# A minibinder against a four-helix bundle protein from Marivirga

The binder covers a helical face of a four-helix bundle protein from Marivirga, where small and hydrophobic residues lie among polar and charged side chains. It is 93 residues long and meets this face with its second and third helices. All structures and binding outcomes described here are computed, not measured.

Target sequence: MHKFQDLDIWKRGSDLGESVYNVSAHFPSEVKFGLTSQLRRSAVSIPSNISKGAGRNSNKEFNHILGMSLGSLAEVQTQIVLASKFKFITEKNKNQLVEEIEVLRRMMYSFHQKVFV

Starting binder: MSKIARIIEQLKREVEELEREAARVRDRIYRQAAEMLIAHARFRIEEGEALERSGRATPEERAEMFQELSMVLLLVKLLRQALRELREEEAAQ

Each mutant is made from, and compared with, the parent sequence, meaning the best design so far. Changes always refer to the binder.

## 1. A82L

Predicted affinity after A82L stands below that of the parent sequence. Ala82, in binder helix 3, rests against target Lys85. Leucine also reaches target Leu82, but binder Glu85 stops packing against Lys85, suggesting that the added bulk displaces a useful neighbour. Alanine stays.

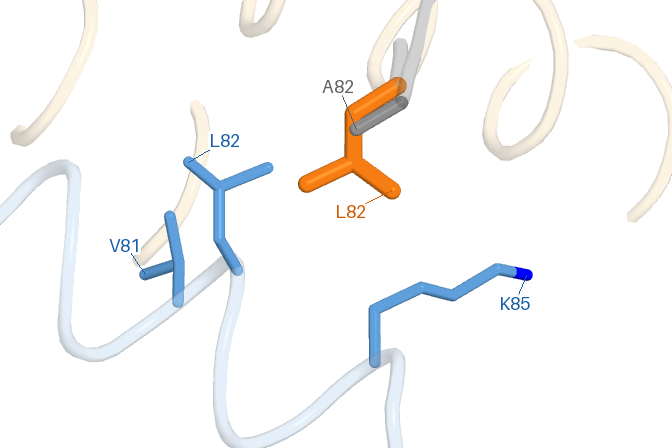
A82L beside target Val81, Leu82 and Lys85, with the old side chain gray, the new one orange and target residues blue. Only one of the repeated predictions is pictured each time, with dashes for its possible hydrogen bonds; a bond that most other predictions lack is treated as absent in the text.

## 2. Q32N

Under Q32N, predicted binding is essentially unaffected. Gln32, in binder helix 2, hydrogen-bonds to target Glu102, whereas the shorter asparagine only grazes target Gln77. The original bond therefore seems to contribute little. The change is not adopted.

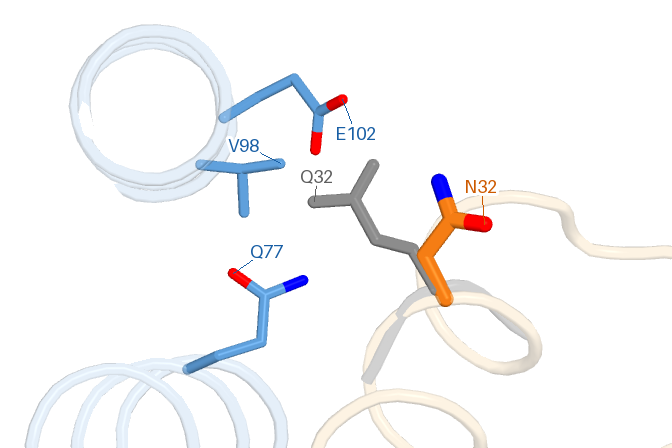
Q32N with target Gln77, Val98 and Glu102.

## 3. L37T/L79F

The L37T/L79F mutant is classed as strongly affinity-reducing in the prediction. In the parent sequence, Leu37 of helix 2 brushes target Ala74 and Thr78, and Leu79 of helix 3 lies against that same threonine. The mutant cannot be placed reliably on the target, so contacts cannot explain the loss. Both changes are dropped.

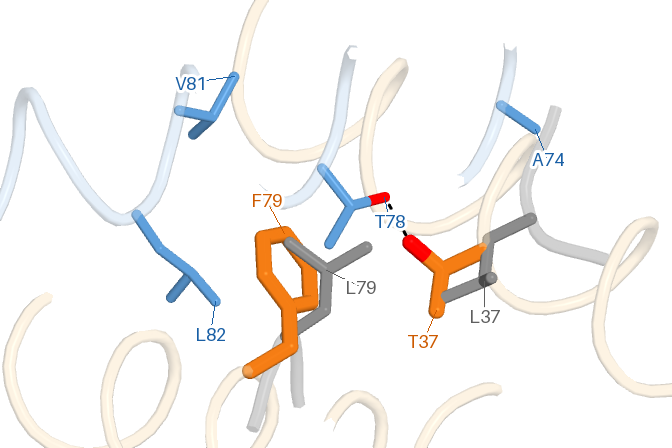
L37T/L79F with target Ala74, Thr78, Val81 and Leu82.

## 4. A33Y/L37D

Modelled against the target, A33Y/L37D shows a large loss in affinity and is discarded. Binder Ala33, in helix 2, originally sits against target Gln77, a turn from binder Leu37. No dependable bound arrangement emerges for the mutant. Tyrosine may be too large, or aspartate costly to shield from water, but neither is tested alone.

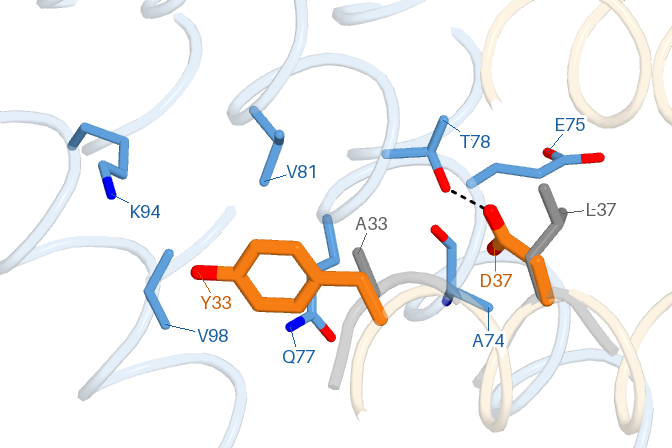
A33Y/L37D with target residues including Ala74, Gln77, Thr78 and Val81.

## 5. Q32N/M36Q

Computed affinity after Q32N/M36Q stands above that of the parent sequence. Met36, in binder helix 2, spreads across target Leu73, Ala74, Gln77, Ile101 and Arg105; glutamine retains only Arg105. Binder Asn32 now hydrogen-bonds to target Gln77, and binder Leu37 settles against target Thr78.

Since Q32N alone is neutral, the gain appears to need M36Q, by itself or in partnership. Removing methionine may leave target Gln77 free to pair with the asparagine amide. This mutant becomes the parent sequence.

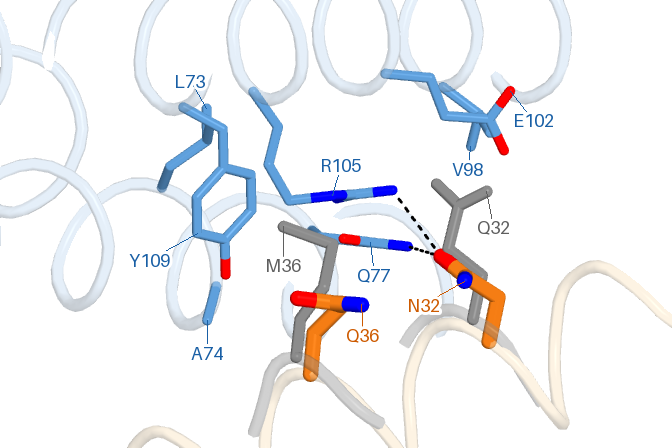
Q32N/M36Q with target residues including Ala74, Gln77, Glu102 and Arg105.

## 6. V72P/L79Y

Under V72P/L79Y, binding is predicted to be far worse. In binder helix 3, Tyr79 extends leucine's contact with target Thr78 to Val81 and Leu82, while Pro72, like valine, hardly meets target Glu75. Binder Met71 gains contact with Glu75, but binder Leu37 loses its packing against Thr78, and binder Glu85 its salt bridge to target Lys85. Proline, which lacks a backbone hydrogen-bond donor, may distort the helix, although tyrosine could also contribute. Neither is kept.

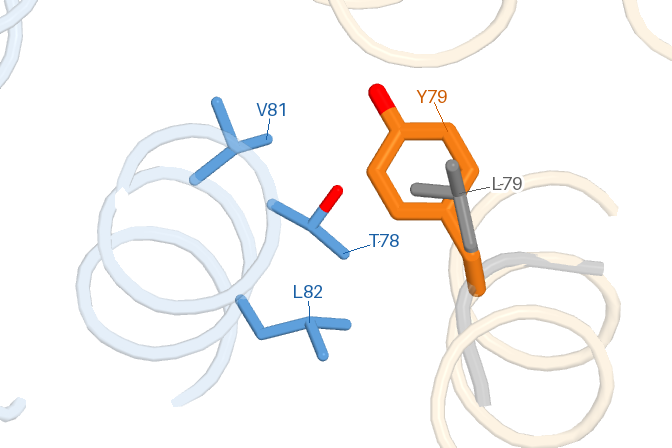
L79Y with target Thr78, Val81 and Leu82.

## 7. L37E/E85M

Prediction classes L37E/E85M as strongly affinity-reducing. Binder Glu37 hydrogen-bonds to target Thr78 where leucine packed, and binder Met85 touches target Lys85 but cannot preserve the salt bridge. Binder His40 also loses its hydrogen bond to target Glu75. New packing by binder Tyr30 and Ala33 apparently fails to compensate. Both the lost charge pair and a carboxylate near target Glu75 are plausible costs. The parent sequence stands.

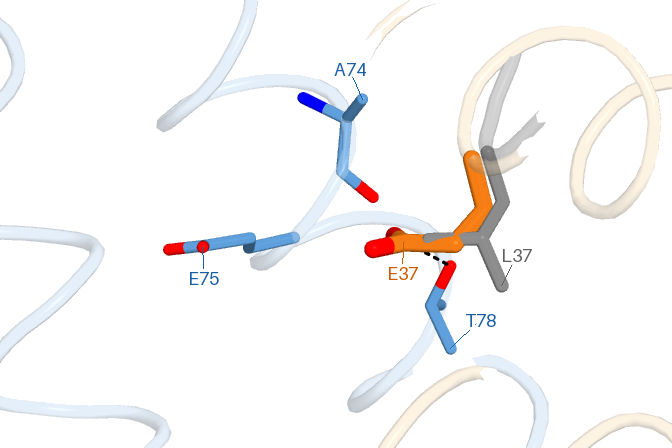
L37E with target Ala74, Glu75 and Thr78.

## 8. M71Y

Modelled against the target, M71Y shows a gain in affinity. Met71, in binder helix 3, lies against target Gln38. Tyrosine preserves that contact, leans on target Glu75 and hydrogen-bonds to target Gln79. A ring tipped with a hydroxyl plausibly suits this polar patch. The change is carried forward.

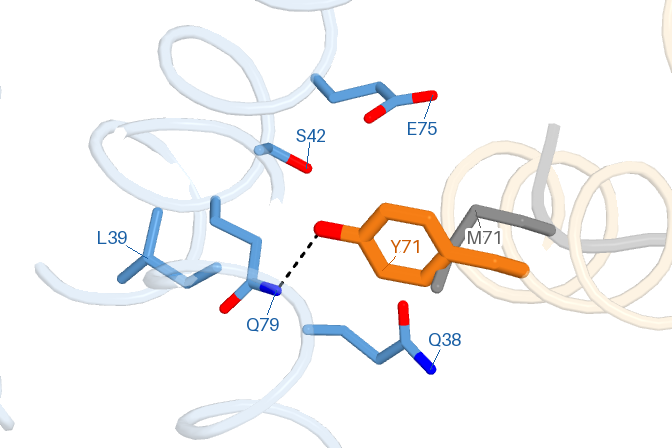
M71Y with target Gln38, Leu39, Ser42, Glu75 and Gln79.

## 9. E47D/L78Q

Expected affinity after E47D/L78Q exceeds that of the parent sequence. In binder helix 2, Glu47 only skims target His64 and Met68, whereas the shorter aspartate packs against His64 and hydrogen-bonds to it. In helix 3, Leu78 meets target Leu35 and Leu82; glutamine keeps only Leu82. Binder Phe43 gains contact with target His64, and binder Ala82 with target Lys85. A closer fit around the histidine may explain the gain, but the changes are not tested separately. Both enter the parent sequence.

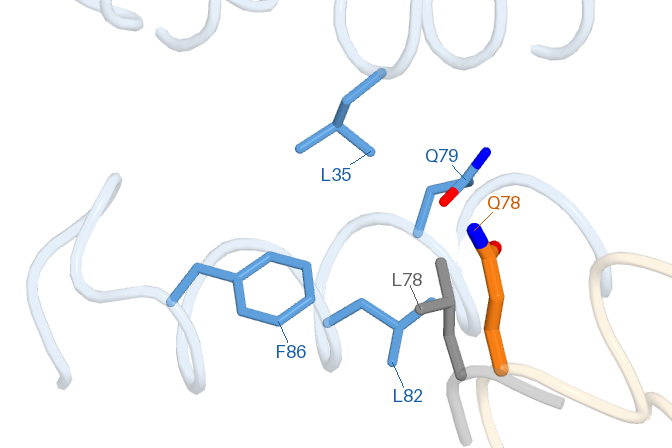
L78Q with target Leu35, Gln79, Leu82 and Phe86.

## 10. D47V/L75T

Under D47V/L75T, computed binding is much worse. Binder Val47 still touches target His64, but its side chain cannot hydrogen-bond. Leu75, in binder helix 3, spans target Glu75, Thr78 and Gln79, while the smaller threonine reaches only Thr78. Binder Phe43, Arg44 and Gln78 also lose packing, suggesting that both helices loosen. The pair is rejected.

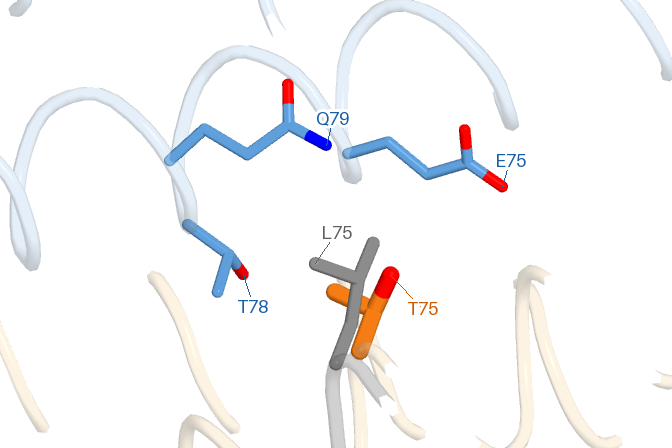
L75T with target Glu75, Thr78 and Gln79.

## 11. H40K/L75H

The H40K/L75H mutant is predicted to be strongly affinity-reducing. His40, in binder helix 2, lies over target Gly71 and hydrogen-bonds to target Glu75, which binder Leu75 also contacts. The mutant has no trustworthy placement, so its contacts are unknown. Flexible lysine may fit poorly over glycine, and polar histidine may replace leucine poorly. Neither is retained.

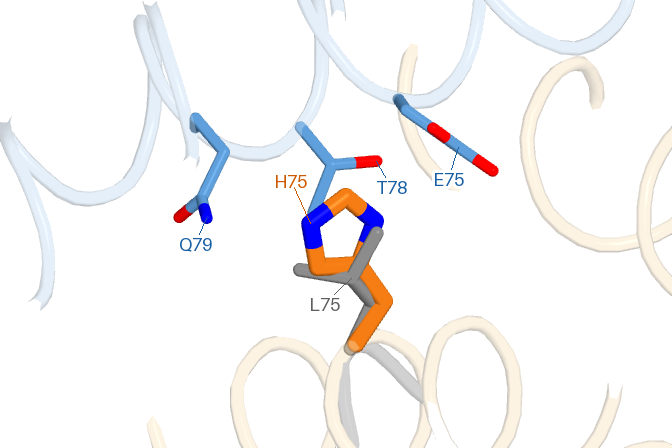
L75H, with the mutant laid onto the earlier design's pose, beside target Glu75, Thr78 and Gln79.

## 12. L37F

Modelled against the target, L37F shows a loss in affinity. Binder Leu37 now only lightly touches target Ala74 and Thr78. Phenylalanine presses against target Ala74 and Glu75, and binder Tyr30 and Ala33 gain interactions with target Val81. However, binder Leu75 loses its packing against target Thr78 and Gln79, so the ring may crowd out more valuable contacts. Leucine stays.

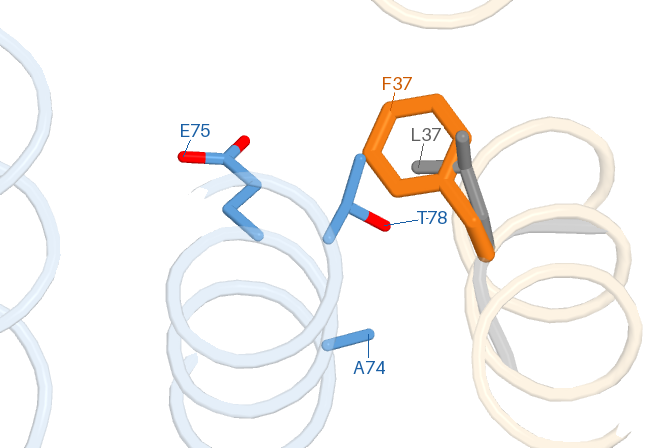
L37F with target Ala74, Glu75 and Thr78.

## 13. Y71M

Predicted affinity after Y71M stands about level with that of the parent sequence. Restoring methionine keeps the contact with target Gln38 but removes those with target Glu75 and Gln79. The contacts do not explain why tyrosine's earlier advantage fades; it may depend on the surrounding sequence. Tyrosine remains.

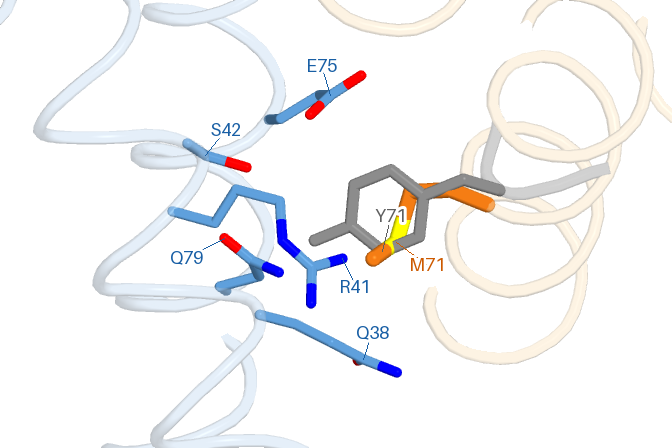
Y71M with target Gln38, Arg41, Ser42, Glu75 and Gln79.

## 14. E68N/Y71H

Under E68N/Y71H, modelled binding is about the same. Position 68, in binder helix 3, makes no lasting target contact as either residue. Binder His71 keeps only target Gln38, and binder Arg44 loses its packing against target Met68. The hydrogen bond to target Gln79 again appears dispensable. The parent sequence is unchanged.

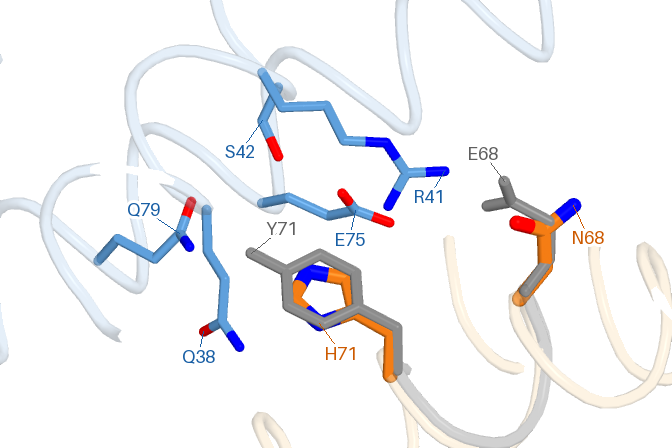
E68N/Y71H with target Gln38, Arg41, Ser42, Glu75 and Gln79.

## 15. Q36L/Y71S

Computation classes Q36L/Y71S as strongly affinity-reducing. Binder Gln36 now rests against target Ala74 and Arg105 and hydrogen-bonds to the arginine; leucine preserves only the packing. Binder Ser71 makes no stable target contact, and binder Asp47 loses its hydrogen bond to target His64. Losing the amide at 36, the reach at 71, or both may be responsible. The mutant is set aside.

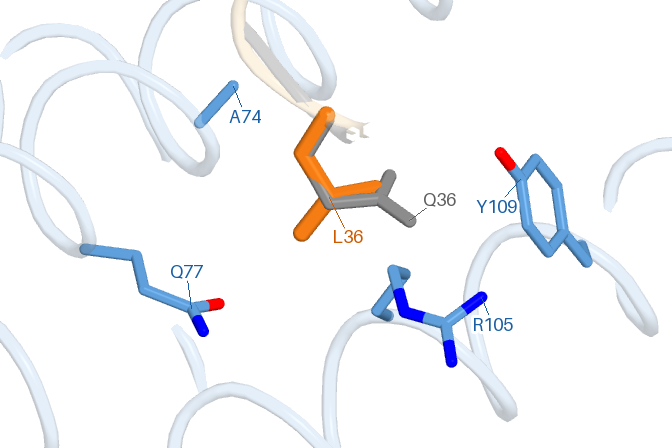
Q36L with target Ala74, Gln77, Arg105 and Tyr109.

## 16. Y30W

Modelled against the target, Y30W shows no appreciable change in affinity. Tyr30, in binder helix 2, contacts target Val81. Tryptophan additionally covers target Leu82 and Lys85, and binder Ala33 also reaches Val81. The contacts do not reveal why wider coverage brings no benefit. Tyrosine is kept.

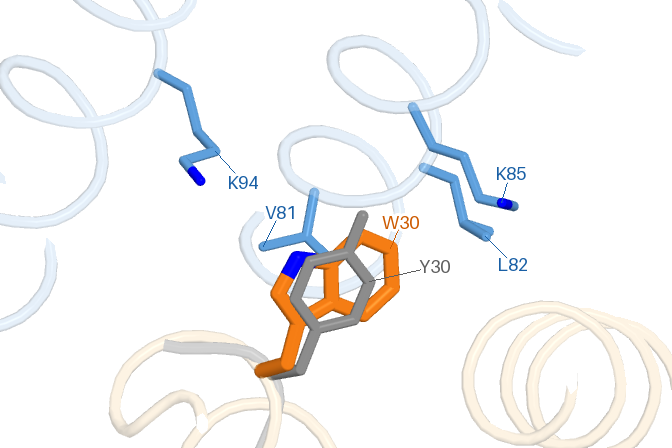
Y30W with target Val81, Leu82, Lys85 and Lys94.

## The resulting design

The best design is mutant 9, carrying Q32N/M36Q/E47D/M71Y/L78Q. Its predicted binding is far better than that of the starting binder, and its interface is modelled with confidence.

Final sequence: MSKIARIIEQLKREVEELEREAARVRDRIYRNAAEQLIAHARFRIEDGEALERSGRATPEERAEMFQELSYVLLLVKQLRQALRELREEEAAQ

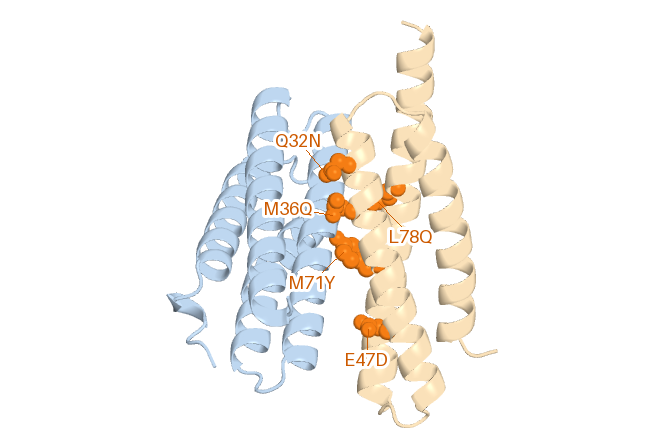
The final complex, with the target pale blue, the binder pale orange and side chains that differ from the start as orange spheres.

## What this target wants from a binder

Along binder helix 2, the predictions favor polar side chains matched to target partners: Asn32 to Gln77, Gln36 to Arg105, His40 to Glu75 and Asp47 to His64. Aromatic binder residues at 30 and 43, with a small alanine at 33, supply packing.

Along binder helix 3, they favor leucines at 75 and 79 over target Thr78, glutamine at 78 beside target Leu82, and a small Ala82 with acidic Glu85 and Glu89 around target Lys85. Binder position 71 appears to need enough length to reach target Gln38, which tyrosine, methionine and histidine all provide.

The predictions disfavor extra bulk at binder positions 37 and 82. Less certainly, because the evidence comes from paired changes, they also disfavor polar residues at 37 or 75, aromatics at 33 or 79, and proline within helix 3. A new contact is best judged together with what its neighbours lose.